Target sequence, a methyltransferase from Gammaproteobacteria (possibly a single domain): MTSERNQQTVYQIVKKIPPGCVATYGQVADLSNAPGRARWIGYLLRQSPPEEKLPWHRVVNAKGRISFPEGSEKHAMQRRLLEEEGVVFTRGVIDLKQFQWTFSLPDWLFAPPPE

Starting sequence, an 85-residue minibinder: QEMSERSLLIPFLIVKARKAYGAELFDPDNILHNVKVLLKILEKGKERVKNSKKLSEEEKKERVKVIDILIELTKLEIEEEKAKQ

Folding the sequences together gives this model.
């Protein structure tokens, strides 16, 4: 019922992924208030209008891999765009510890307080 | 500059809060509700820090300072979400 608002939220989140960073489909789903809907994020990005100019190339799967088939034109394009931004692939895998978009939040923030 | 970074911070806070407190407190179809839930969680977290028997007064002061900043930013996001309606 509010899927159009959720779609716009996805677009706004993806547009904010910095160059040189990546996000996973699950992370975008979580940040877009749509947890568990990673496949829907992938569909939405593939169907996005060109005028949105989404940096869809900055979204990868949970293993740090490009989701398009290796050897396909779209796989090669996404890899080139990411490499131009300084993202490094090792045997087709991006080190998410280094390149995944994150915020540093204190570990104690939502942990149970000590008694 | 922090105003533009708030638009990124609040989604990350909601994700972290949802993982810590459970998805049932949040409504995927109601962003304003979710930001208000985040505010309540932060306010309760502040009280738990203030009332802790094991944190030093210096640790309490430092944690309360962080939480107060997050509360302020969350309140600003609530006002922005209200303006979208």
């Amino acid at each position: 019922m509010t899927s159009e608002r959720n779609q716009q939220t996805v677009y706004q989140i993806v547009k904010k992924i910095p160059p040189g960073c990546v996000a996973t489909y699950g992370q975008v789903a979580d940040l877009s208030n749509a947890p568990g809907r990673a496949r829907w994020i992938g569909y939405l990005l593939r169907q996005s209008p060109p005028e949105e100019k989404l940096p869809w190339h900055r979204v990868v799967n949970a293993k740090g891999r490009i989701s398009f088939p290796e050897g396909s034109e779209k796989h090669a394009m996404q890899r080139r765009l990411l490499e131009e931004e300084g993202v490094v692939f090792t045997r087709g895998v991006i080190d998410l510890k280094q390149f995944q978009w994150t915020f540093s939040l204190p570990d104690w923030l939502f942990a149970p307080p000590p008694e | 500059q922090e105003m533009s970074e708030r638009s990124l911070l609040i989604p990350f806070l909601i994700v972290k809060a949802r993982k810590a407190y459970g998805a049932e407190l949040f409504d995927p179809d109601n962003i304003l509700h979710n930001v208000k839930v985040l505010l309540k969680i932060l306010e309760k977290g502040k009280e738990r820090v203030k009332n802790s028997k094991k944190l030093s007064e210096e640790e309490k002061k430092e944690r309360v300072k962080v939480i107060d900043i997050l509360i302020e930013l969350t309140k600003l996001e609530i006002e922005e979400e209200k303006a979208k309606q």

The site spans a helical surface of the target (Ile13, Lys16, Asp30 and Leu31), the adjoining loop at Asn33 and Pro35, and a largely hydrophobic loop that includes Trp101, Phe103, Leu105, Trp108, Leu109 and Phe110. Binder helix 1 reaches all three regions, helix 2 meets Asn33 and Phe110, and helix 3 lies against Trp108 and Leu109. All structures and binding effects described here are computed predictions, not measurements.

## Candidate 1: Q1N

Q1N is predicted to enhance binding. It shortens the amide side chain at the binder's N terminus. Neither Gln1 nor Asn1 holds a steady contact with the target, so the contacts do not explain the gain. Q1N enters the working design.

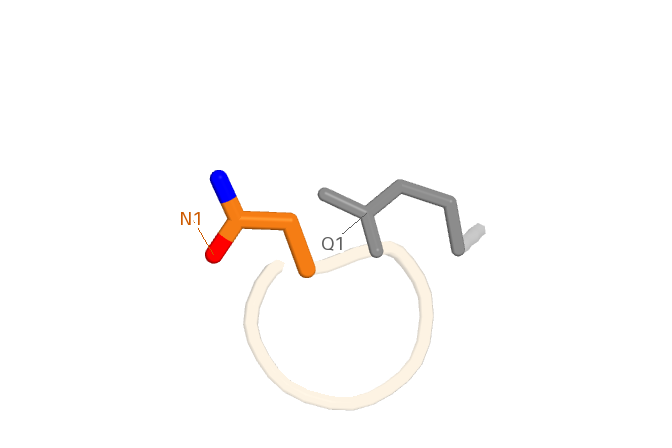
Q1N, with the old binder laid onto the new pose, the old side chain gray and the new one orange; target residues, blue in close-ups, are too distant to be drawn. Here and below, any dashes link polar atoms that lie close in one sampled model; a bond that most other predictions lack is treated as absent in the text.

## Candidate 2: L8V and L13F

With L8V and L13F in helix 1, the binder is expected to bind less readily. The shorter Val8 keeps target Lys16 and Trp101 but loses Phe103, while Phe13 meets Leu105 and Phe110 as leucine does. Elsewhere, binder Tyr21 gains a hydrogen bond to the Ala111 backbone, and binder Lys54 leaves the target's C terminus. Reduced reach at position 8 or added bulk at position 13 could be responsible, and neither substitution is kept.

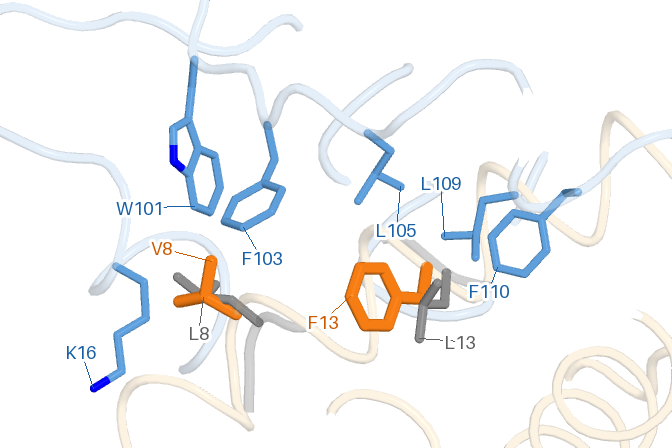
L8V and L13F with target Lys16, Trp101, Phe103, Leu105 and Phe110.

## Candidate 3: R63I

For R63I, the predicted outcome is a large loss of affinity. Arg63 in binder helix 3 rests against target Trp108, whereas the isoleucine variant cannot be placed reliably on the target. A long cationic side chain may suit the indole ring better than a short, branched one. Arg63 stays.

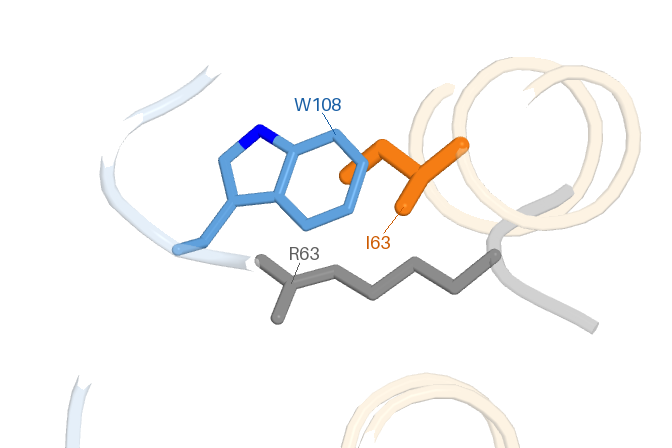
R63I with target Trp108.

## Candidate 4: F12W and L13F

F12W and L13F together are predicted to reduce binding. Both helix 1 positions keep their target partners: Leu31, Trp101, Thr102 and Phe103 for position 12, and Leu105 and Phe110 for position 13. However, target Phe110 loses binder Ala17, Ile41 and Leu42 while gaining Ala20, suggesting that the larger rings disturb nearby packing. The pair is dropped. L13F also appears in candidate 2, but its own effect is not isolated.

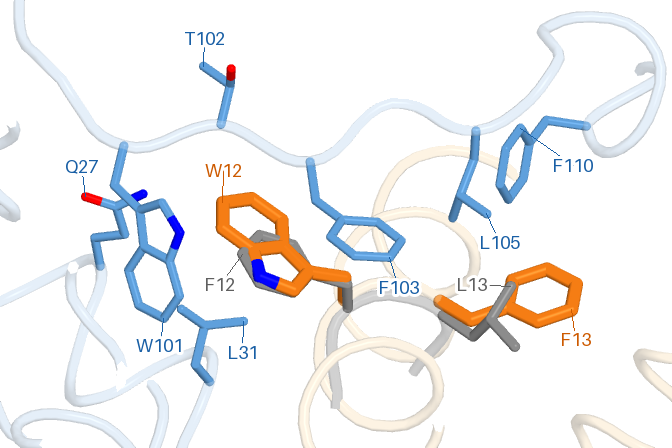
F12W and L13F with target Leu31, Trp101, Phe103, Leu105 and Phe110.

## Candidate 5: L38M

Carrying L38M, the binder is expected to bind about as before. Leu38 in helix 2 touches target Phe110, while the more flexible methionine has no lasting target contact. This interaction therefore seems dispensable, although the working design keeps leucine.

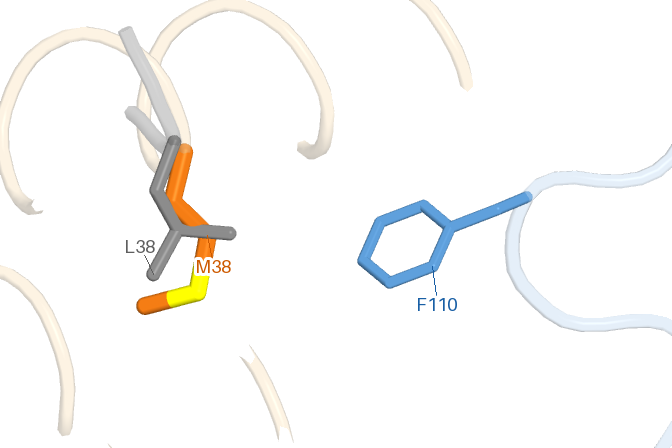
L38M with target Phe110.

## Candidate 6: R18H and L70V

The computed outcome for R18H with L70V is a large loss of affinity. In the working design, Arg18 in helix 1 hydrogen-bonds to the target Asp30 backbone and touches Pro35, while Leu70 in helix 3 meets target Leu109. The candidate yields no reliable bound arrangement. Both replacements have less reach, but their effects cannot be separated, and both are discarded.

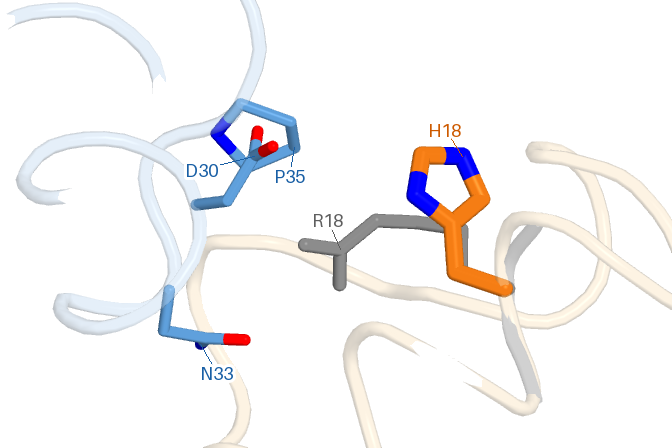
R18H with target Asp30, Asn33 and Pro35.

## Candidate 7: K19R and N34H

K19R with N34H is predicted to weaken binding. Lys19 in helix 1 only grazes target Asp30, whereas Arg19 forms a salt bridge with it. In helix 2, His34 preserves the hydrogen bond from Asn34 to target Asn33 and adds packing. These apparently favorable contacts do not account for the loss, and the pair is not retained.

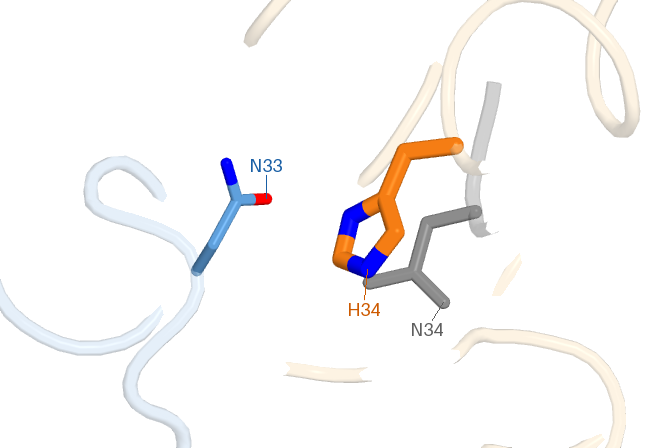
N34H with target Asn33.

## Candidate 8: V15K

With V15K, the binder is expected to bind far less readily. Val15 in helix 1 sits against target Asp30 and Leu31, and no dependable complex emerges with lysine. Despite the nearby acid, this spot probably suits a compact nonpolar group better than a long charged one. Val15 stays.

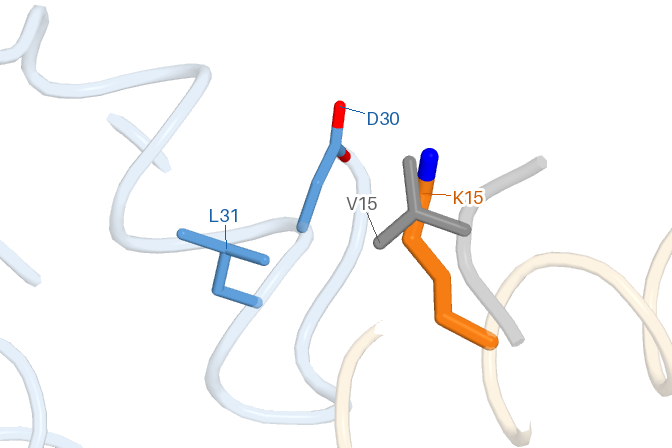
V15K with target Asp30 and Leu31.

## Candidate 9: K16H and L70R

For K16H with L70R, the predicted outcome is a loss of affinity. His16 in binder helix 1 keeps the lysine's contacts with target Leu105 and Phe110, and Arg70 still meets target Leu109, but binder Arg18 loses its hydrogen bond to Asp30. A less flexible residue at position 16 or a charge beside Leu109 might be unfavorable. Neither substitution is carried forward.

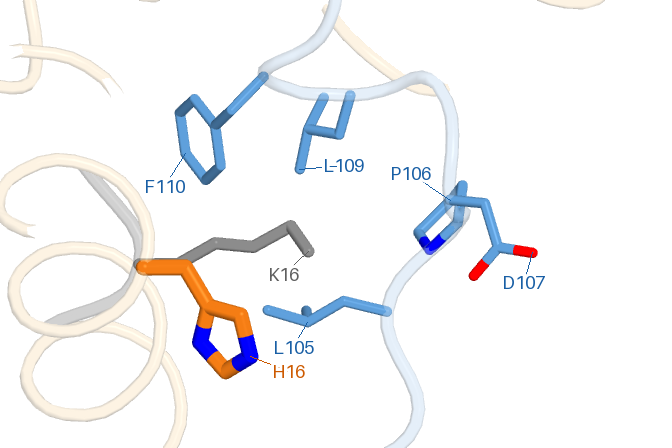
K16H with target Leu105, Pro106, Asp107, Leu109 and Phe110.

## Candidate 10: K19M

K19M is predicted to reduce binding sharply. Binder Lys19 has only marginal contact with target Asp30, and methionine has no steady partner. Removing a positive charge near that acid may cost electrostatic attraction, although the contacts alone do not explain so large an effect. Lys19 is retained.

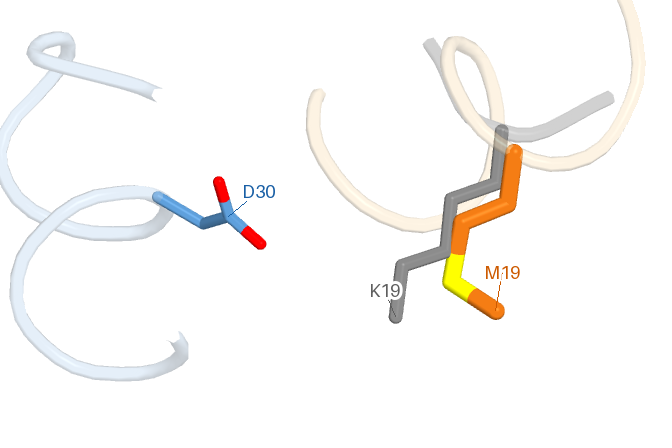
K19M with target Asp30.

## Candidate 11: G45E and L70N

With G45E and L70N, the binder is expected to bind more readily. Gly45 in helix 2 has no stable target contact, whereas Glu45 lies against target Leu109 and Phe110 and hydrogen-bonds to the Phe110 backbone. Asn70 largely gives up the leucine's contact with Leu109. Binder Ile31 also gains target Arg5, while binder Lys54 leaves Pro114 and Glu115. The new side chain at position 45 is a plausible source of the gain, but it is not tested alone. Both substitutions join the working design.

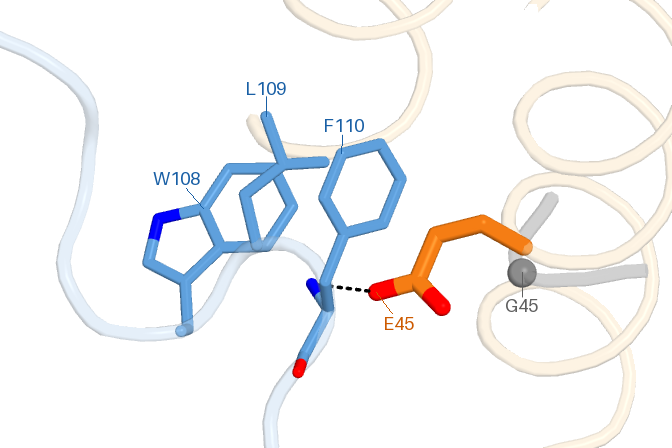
G45E with target Trp108, Leu109 and Phe110.

## Candidate 12: A17E

The computed outcome for A17E is a large loss of affinity. Ala17 in helix 1 sits against target Phe110, and the glutamate variant has no well-defined placement. A larger, charged group probably crowds the ring and is costly to shield from water. Ala17 stays.

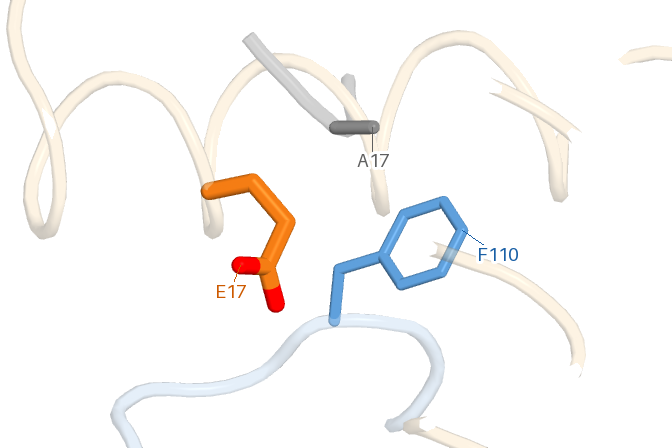
A17E, laid onto the earlier design's pose, with target Phe110.

## Candidate 13: L13M and I31L

L13M with I31L is predicted to reduce binding. Leu13 now contacts only target Leu105, and Met13 adds Phe110. In helix 2, Leu31 trades the isoleucine's contact with target Arg5 for a glancing one with Asn33. Binder Lys16 exchanges packing against Leu109 for hydrogen bonds to the Pro106 and Leu109 backbones, and binder Arg18 gains a salt bridge with Asp30. These mixed changes offer no clear cause, and the pair is dropped.

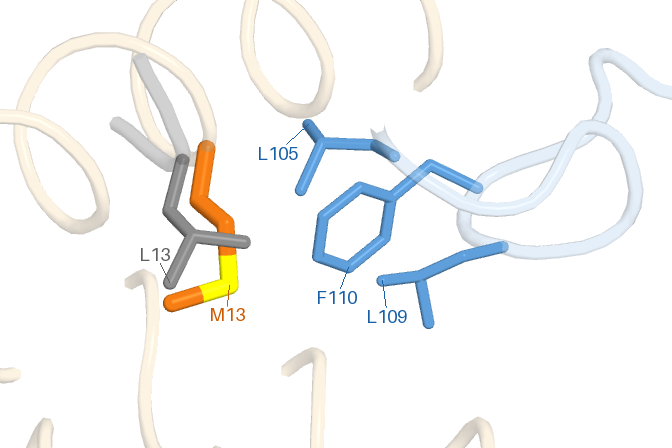
L13M with target Leu105, Leu109 and Phe110.

## Candidate 14: P11R

With P11R, the binder is expected to bind far more readily. Pro11 in helix 1 touches target Ile13, whereas Arg11 lies against target Leu31 and hydrogen-bonds to its backbone. The binder's N terminus also engages: Asn1 makes a backbone hydrogen bond to target Gln12, and Met3 meets Gln12 and Ile13. Binder Arg18 loses its hydrogen bond to Asp30, and binder Ile31 leaves Arg5. Removing proline may regularize the helix, while arginine supplies a donor for a target carbonyl. P11R enters the working design.

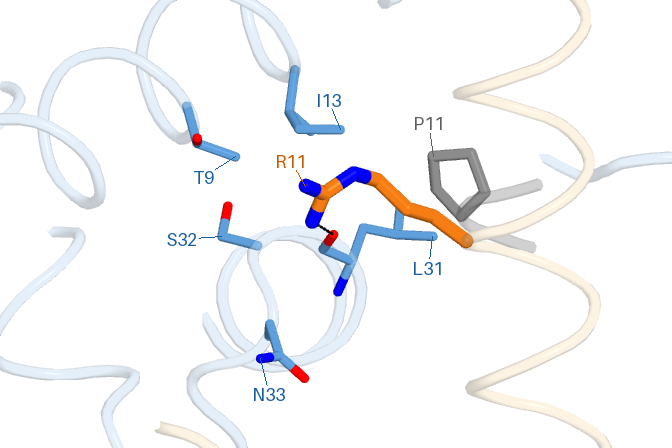
P11R with target Thr9, Ile13, Leu31, Ser32 and Asn33.

## Candidate 15: L13M

For L13M alone, the predicted outcome is essentially no change in affinity. Met13 again adds target Phe110 to Leu105, and binder Lys16 makes the same exchange of packing for hydrogen bonds. This points to I31L as the liability in candidate 13, although P11R has since altered the background. Leu13 is kept.

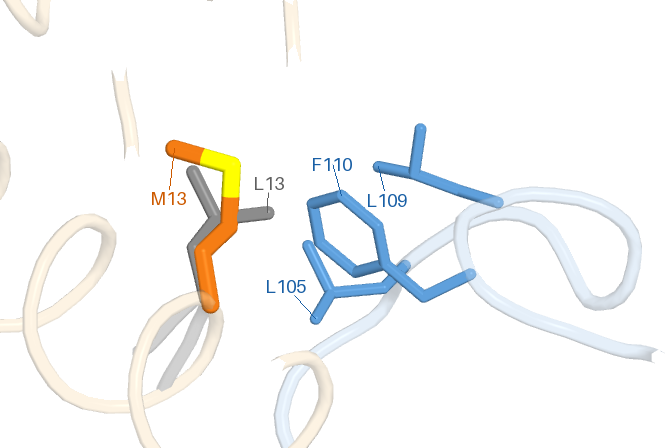
L13M with target Leu105, Leu109 and Phe110.

## Candidate 16: E5D and D27N

E5D with D27N is predicted to leave binding about the same. Asp5 in helix 1 preserves the glutamate's charge and its salt bridge with target Lys16. Binder loop residue 27 bonds to target Asn33 through its backbone in both designs, which may explain the tolerance. Neither substitution is adopted.

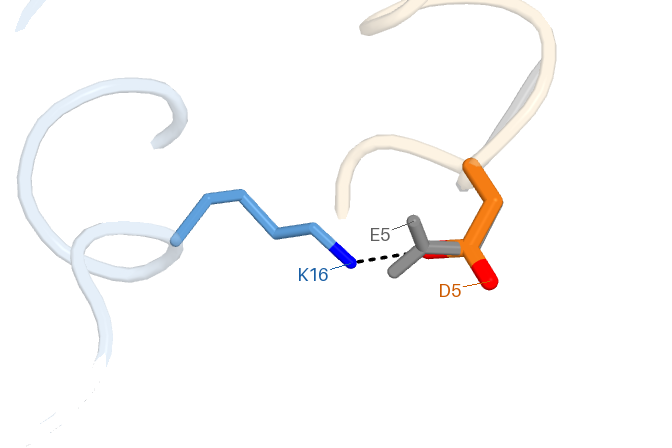
E5D with target Lys16.

## Candidate 17: A20S

Carrying A20S, the binder is expected to bind much as before. Ser20 in helix 1 keeps the alanine's packing against target Phe110 and adds a hydrogen bond to its backbone. That bond may merely repay the cost of removing water from the hydroxyl. Ala20 stays.

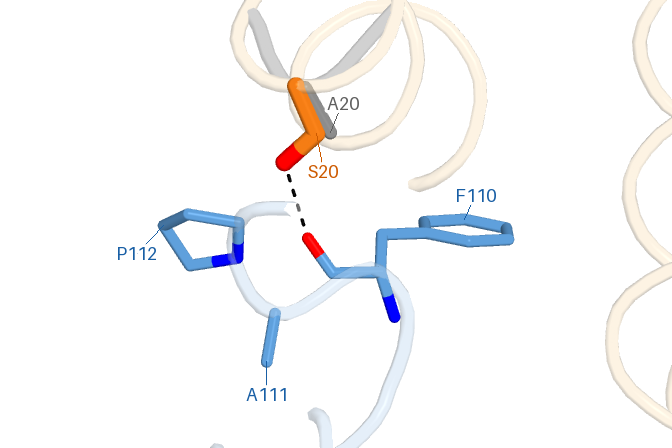
A20S with target Phe110, Ala111 and Pro112.

## Final design and target preferences

The best design carries Q1N, P11R, G45E and L70N, and is predicted to bind far better than the starting design.

Final sequence: NEMSERSLLIRFLIVKARKAYGAELFDPDNILHNVKVLLKILEKEKERVKNSKKLSEEEKKERVKVIDINIELTKLEIEEEKAKQ

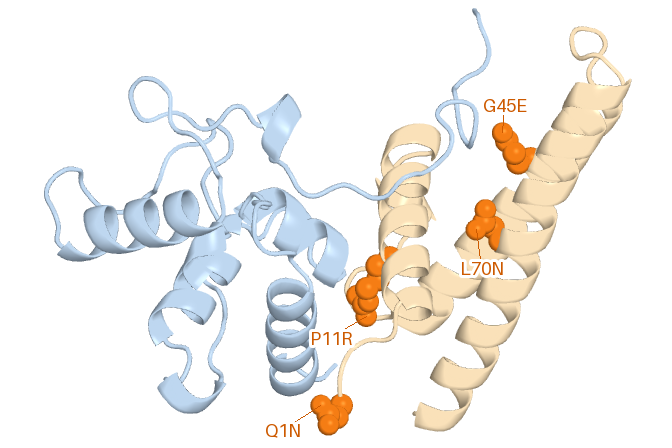
The final complex, with the target pale blue, the binder pale orange and side chains that differ from the start as orange spheres.

The predictions favor a binder that covers both the target's Leu31 region and its hydrophobic loop. Binder Leu8, Leu9, Phe12 and Leu13 provide nonpolar packing from Trp101 to Leu105. Binder Lys16, Ala17, Ala20, Tyr21 and helix 2 surround Phe110, and Arg63 lies against Trp108. Near target Asp30 and Leu31, the preferred binder residues are arginine rather than proline at 11, compact valine at 15 and positively charged lysine at 19. Glutamate at 45, reaching the Phe110 backbone, is favored in combination with Asn70, and either acid at position 5 pairs with target Lys16.

The predictions argue against lysine at 15, glutamate at 17, isoleucine at 63, methionine at 19 and enlarging positions 12 and 13 together. Added hydrogen bonds or salt bridges do not by themselves ensure better predicted binding. Charged side chains appear best placed where they have room to reach a polar partner, with small nonpolar residues kept at the close contacts with Leu31 and Phe110.